Nanobody variants against a Sphingomonas histidine kinase

The starting design is a nanobody that sits against a helix and neighbouring loops of a Sphingomonas histidine kinase, possibly represented here by a single domain. All structures and outcomes described are computed, and none is measured.

Target sequence: MCHALVIEDDWLIADHIICLIEQAGATSIAQADTQDAAIEQARHRRPDIIVSDVKLLEGTGPAAVQRILSQYGDLPVIFVTGTPEDCIPFAPPMVILNKPVNDAVVVDTFRRLAPR

Starting binder: EVQLLESGGGLVQPGGSLRLSCAASGFTFSNDFMSWVRQAPGKGPEWVSGISKNGRRTYYARSVKGRFTISRDNSKNTLYLQMNSLRAEDTAVYYCARADPSAQSYRDDFDEKYRGQGTLVTVSS

Numbering runs sequentially along each chain and follows no antibody scheme. The interface centres on the target's helical Trp11, Leu12 and Asp15. Binder residues Phe33, Trp47, Tyr59, Ala99 and Tyr106 surround target Trp11, and binder Asp109 hydrogen-bonds to it. Target Asp15 takes a hydrogen bond from the binder's Tyr59 and a salt bridge from its Arg57. Each variant is made from, and compared with, the best design so far, called the incumbent.

1. Arginine in place of Tyr106, in CDR3, scores above the starting design and is carried forward. The tyrosine lies against target Asp10 and Trp11, whereas the arginine only grazes target Asp9, Asp10 and Ile13. This acidic loop may suit a flexible polar side chain better than an aromatic ring.

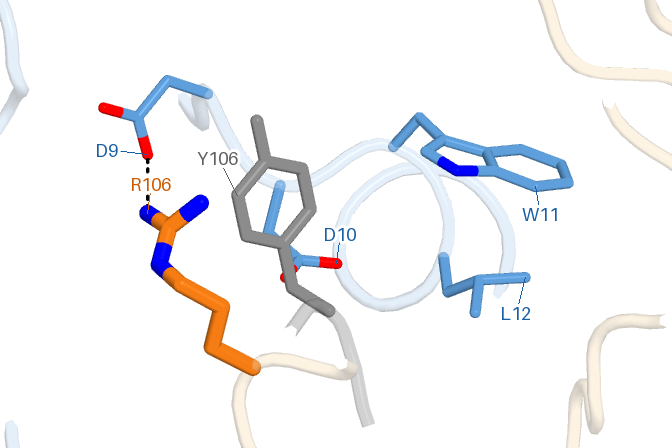
Arginine (orange, new) in place of Tyr106 (gray, old), with target Asp9, Asp10, Trp11 and Leu12 in blue. Dashes in these pictures mark polar contacts in a single prediction; the description keeps to bonds found in a majority of the models.

2. With proline in place of Phe33, in CDR1, the variant scores above the incumbent and succeeds it. Proline keeps the contacts with target Trp11 and Leu12 but gives up Asp15. Binder Arg57 shifts its packing from target Asp15 to Ile18, and binder Gln104 meets target Pro100. The compact ring may let the binder settle more comfortably against the helix.

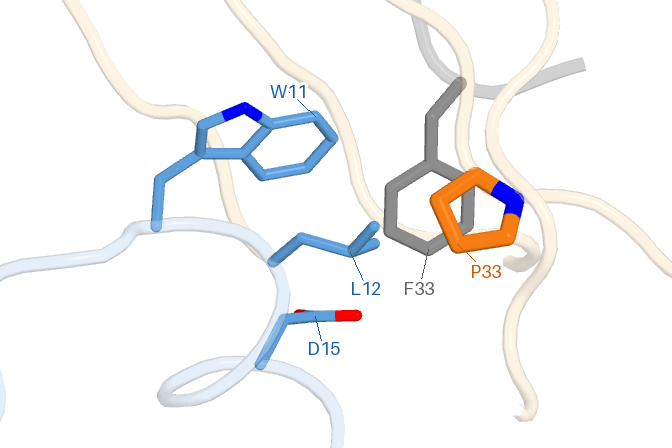
Proline in place of Phe33, beside target Trp11, Leu12 and Asp15.

3. Aspartate in place of Gly50, in CDR2, together with serine in place of Arg107, in CDR3, scores far below the incumbent. The original residues only brush target Trp11 and Asp10, respectively, and the variant has no reliable placement. A charge crowded against the tryptophan could be costly, but this pair alone cannot separate the edits.

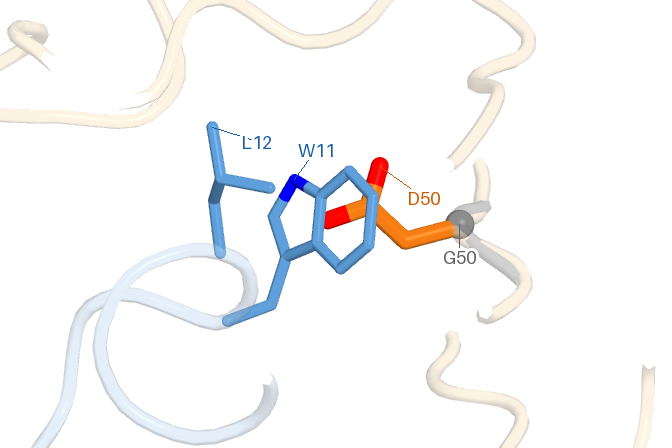
Aspartate in place of Gly50, laid onto the earlier design's pose, with target Trp11 and Leu12.

4. Leucine in place of Ala99, in CDR3, scores below the incumbent. Alanine touches both target Trp11 and Leu12, while leucine keeps only Leu12. The space beside the tryptophan probably fits a methyl group better than a branched chain.

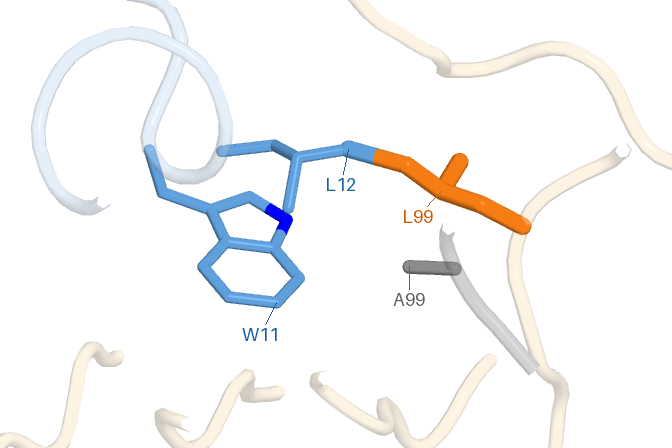
Leucine in place of Ala99, near target Trp11 and Leu12.

5. Alanine in place of Gly50 puts the variant below the incumbent. The added methyl rests on target Trp11, which glycine scarcely reaches. More contact is no benefit here, perhaps because the indole needs the room that glycine leaves.

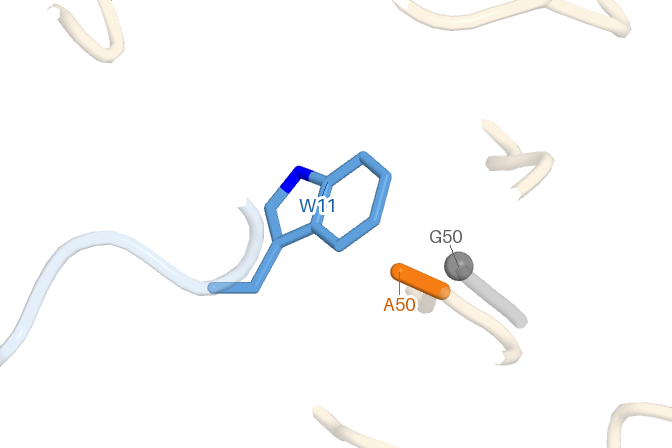
Alanine in place of Gly50, next to target Trp11.

6. Serine in place of Arg107, now alone, scores level with the incumbent and is not kept. Arginine hardly meets target Asp10, whereas serine hydrogen-bonds to Asp10 and Trp11 and leans on Leu12, with no net benefit. This points to the aspartate at binder position 50 as the likely liability in variant 3.

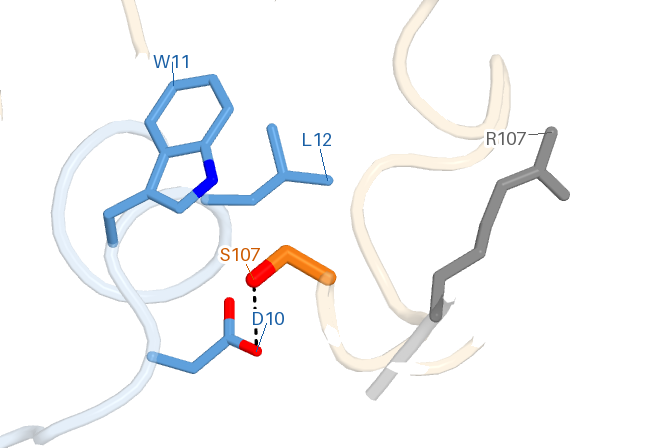
Serine in place of Arg107, with target Asp10, Trp11 and Leu12.

7. A variant with histidine in place of Tyr59, in CDR2, scores below the incumbent. Both rings pack against target Trp11 and Asp15 and hydrogen-bond to the latter. Binder Arg57 and Arg106 gain contacts with target Asp15 and Asp10, respectively, while binder Gln104 leaves target Pro100. The contacts at the edited position do not explain the drop.

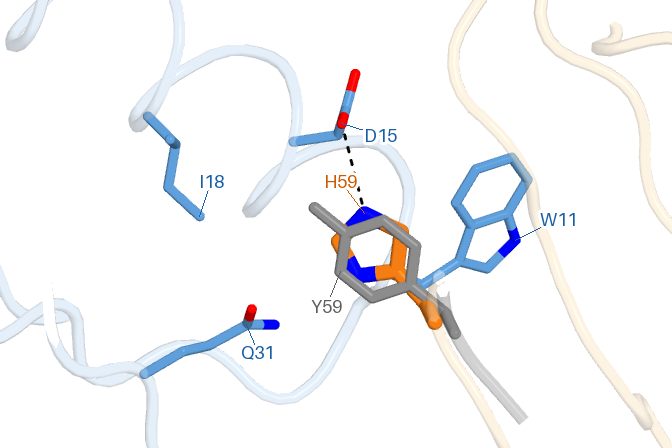
Histidine in place of Tyr59, among target Trp11, Asp15, Ile18 and Gln31.

8. Methionine in place of Ser52, in CDR2, scores below the incumbent. Serine just reaches target Asp15, while methionine spreads over Trp11, Leu12 and Asp15. Binder Arg57 moves its packing from target Ile18 back to Asp15, suggesting that the added bulk disturbs a better arrangement.

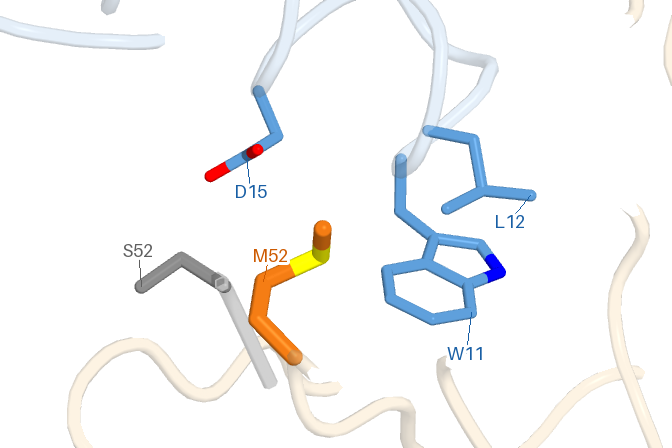
Methionine in place of Ser52, alongside target Trp11, Leu12 and Asp15.

9. Isoleucine in place of Ser35, in CDR1, and valine in place of Asp109, in CDR3, together score below the incumbent. Isoleucine packs against target Trp11, which serine only skims, but valine loses the hydrogen bond to it and finds no stable partner. Binder Arg56 gains a salt bridge to target Glu22, while the incumbent's bridge from Arg106 to target Asp9 disappears. Neither edit can be blamed alone.

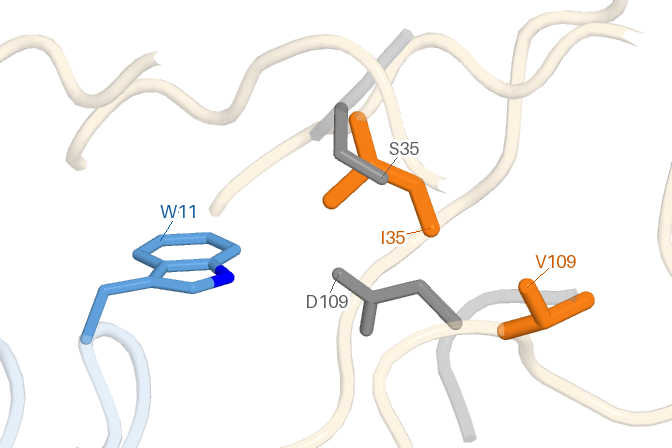
Isoleucine in place of Ser35 and valine in place of Asp109, with target Trp11.

10. Serine in place of Arg106 scores about the same as the incumbent, so arginine stays. The salt bridge to target Asp9 gives way to hydrogen bonding with Asp10 and packing against Trp11. A positive charge therefore seems optional beside this loop.

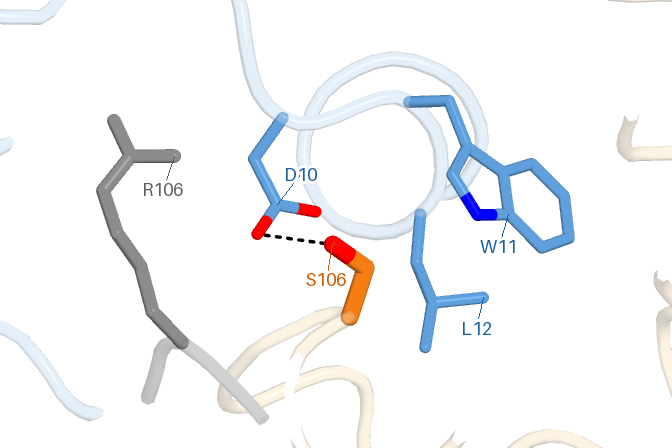
Serine in place of Arg106, with the old binder laid onto the new pose, near target Asp10, Trp11 and Leu12.

11. Arginine in place of Tyr59 drops the variant far below the incumbent. No dependable pose emerges to compare with tyrosine's hold on target Trp11 and Asp15. Although arginine could in principle pair with the aspartate, charge appears a poor substitute for the ring.

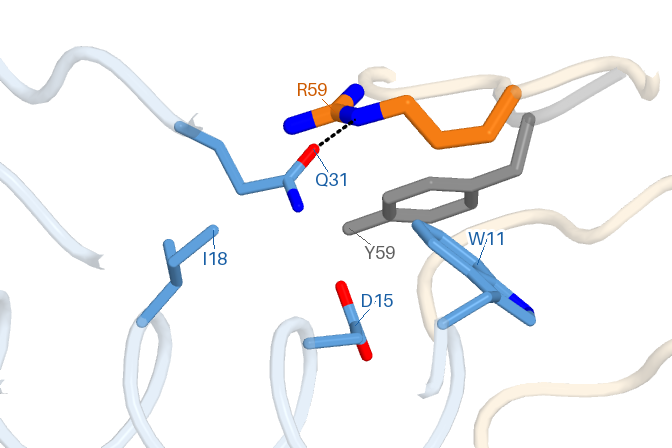
Arginine in place of Tyr59, with target Trp11, Asp15, Ile18 and Gln31.

12. With serine in place of Ala103, in CDR3, the variant scores on a par with the incumbent and is set aside. A faint contact with target Leu12 becomes a faint one with Ile13, consistent with a peripheral position.

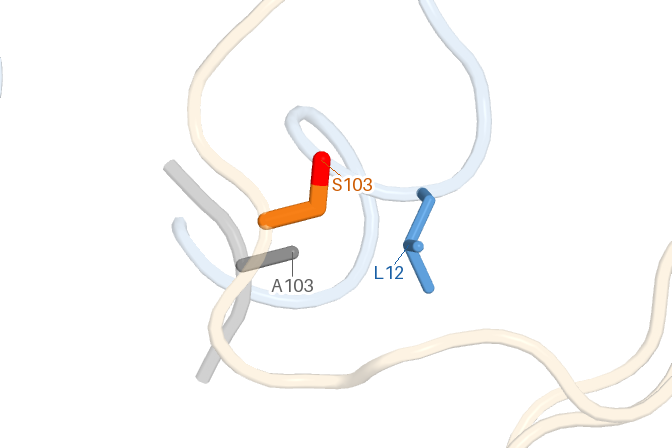
Serine in place of Ala103, near target Leu12.

13. Combining leucine in place of Gly50 with glutamine in place of Tyr59 scores far below the incumbent. Both original residues border target Trp11, and the variant cannot be placed with confidence. Crowding at the glycine site and loss of the tyrosine ring could each contribute.

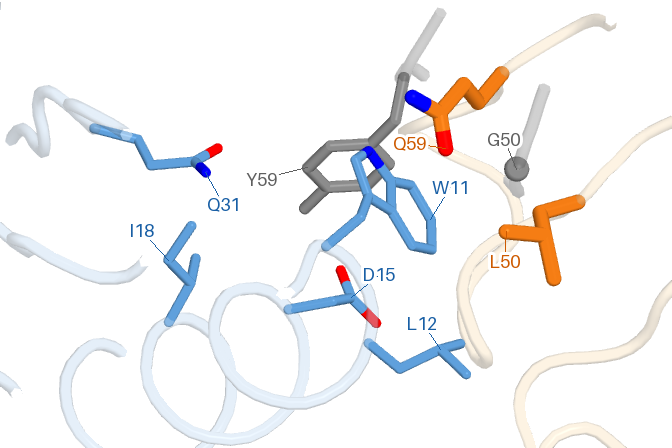
Glutamine in place of Tyr59 and leucine in place of Gly50, with target Trp11, Leu12 and Asp15.

14. Glutamine in place of Ser35, paired with leucine in place of Tyr59, scores far below the incumbent. The pose is too uncertain to read. Leucine cannot supply tyrosine's hydrogen bond to target Asp15, though the glutamine near target Trp11 may share responsibility.

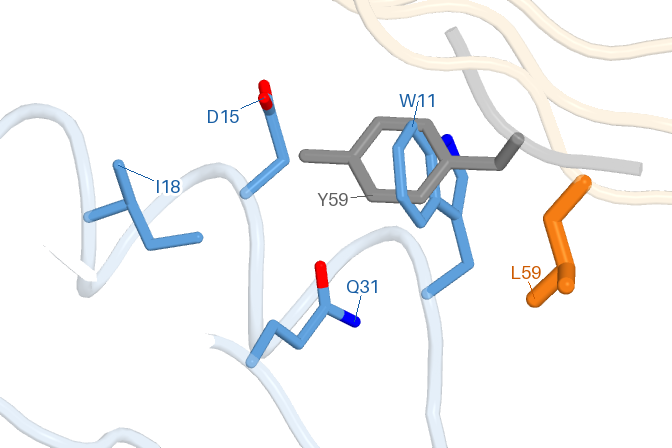
Leucine in place of Tyr59, beside target Trp11, Asp15, Ile18 and Gln31.

15. Tyrosine in place of Asp109 scores level with the incumbent, which stands. The hydrogen bond to target Trp11 is reduced to a glancing touch. That bond appears dispensable, so its loss alone is unlikely to explain variant 9.

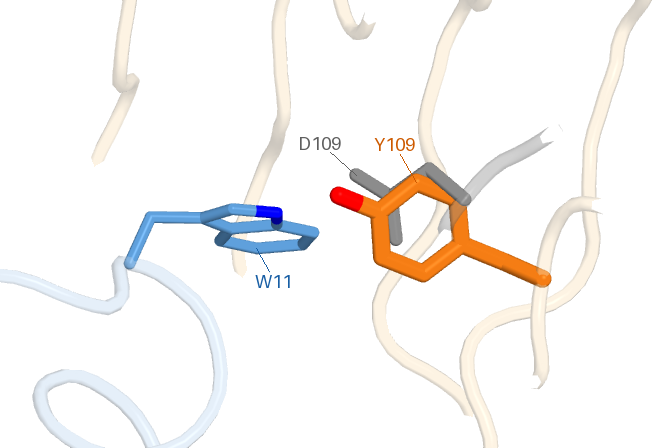
Tyrosine in place of Asp109, near target Trp11.

16. For lysine in place of Tyr59, the score falls far below the incumbent's. As with arginine, no trustworthy pose results. A flexible cation apparently cannot replace a side chain that offers both an aromatic surface to target Trp11 and a hydroxyl to target Asp15.

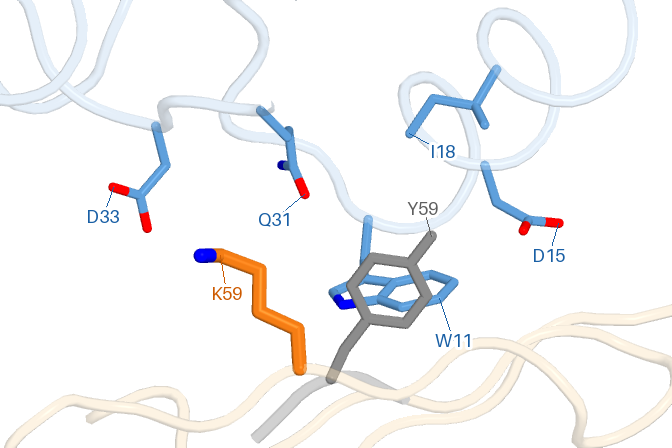
Lysine in place of Tyr59, with target Trp11, Asp15, Ile18, Gln31 and Asp33.

17. Asparagine in place of Pro33 and glutamine in place of Arg106 jointly score below the incumbent. Asparagine retains proline's contacts with target Trp11 and Leu12. Glutamine trades the bridge to target Asp9 for a backbone hydrogen bond to Asp10 and packing against Asp10 and Trp11. Since serine is tolerated at binder position 106, a polar amide on the hydrophobic patch makes asparagine the likelier cause, but it is not tested alone.

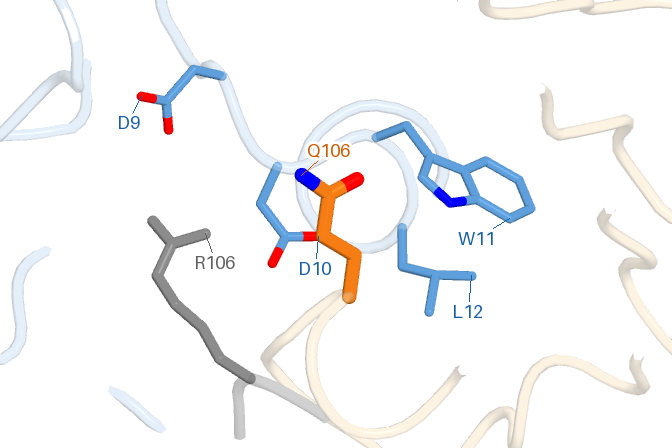
Glutamine in place of Arg106, with the old binder laid onto the new pose, near target Asp9, Asp10, Trp11 and Leu12.

18. Methionine in place of Ser35, with tryptophan in place of Gln104 in CDR3, scores above the incumbent, and both edits are kept. Methionine settles against target Trp11, which serine hardly reaches. Tryptophan preserves glutamine's contact with target Pro100 and its hydrogen bond to the Val101 backbone, and adds target Ile13, His16, Ile17, Leu20, Val80, Lys99 and Val106. Binder Pro101 also meets target His16. Filling this largely hydrophobic pocket plausibly drives the gain, although neither edit is isolated.

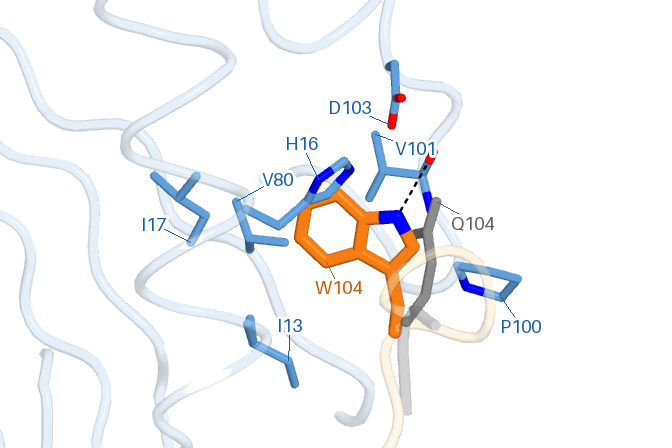
Tryptophan in place of Gln104, among target Ile13, His16, Ile17, Val80, Pro100 and Val101.

Variant 18 is the best overall. It carries Pro33, Met35, Trp104 and Arg106, scores far above the start, and has a confidently predicted interface.

Final binder: EVQLLESGGGLVQPGGSLRLSCAASGFTFSNDPMMWVRQAPGKGPEWVSGISKNGRRTYYARSVKGRFTISRDNSKNTLYLQMNSLRAEDTAVYYCARADPSAWSRRDDFDEKYRGQGTLVTVSS

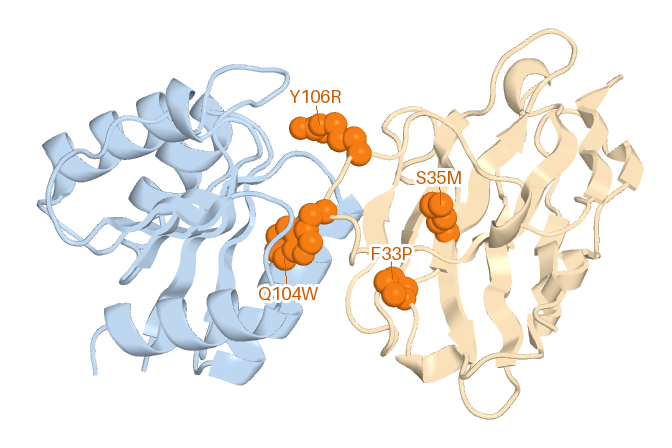
The final complex, with the target pale blue, the binder pale orange and side chains that differ from the start as orange spheres.

The predictions favor a binder that encloses target Trp11 and Leu12 without crowding them. On the binder, that means compact Pro33, small Gly50, Ser52 and Ala99, and Trp47 and Met35 against the indole. Binder Tyr59 links target Trp11 to Asp15, and every variant that replaces it scores lower. The best model also puts a large aromatic, binder Trp104, between the target helix and the loop around target Pro100. At the rim, binder Arg56, Arg57 and Arg106 pair with the target's acidic residues, though serine serves equally at 106, and binder positions 103, 107 and 109 tolerate some change. The predictions disfavor added bulk at binder positions 50, 52 and 99, the original aromatic rings at 33 and 106, and especially a positive charge in place of Tyr59.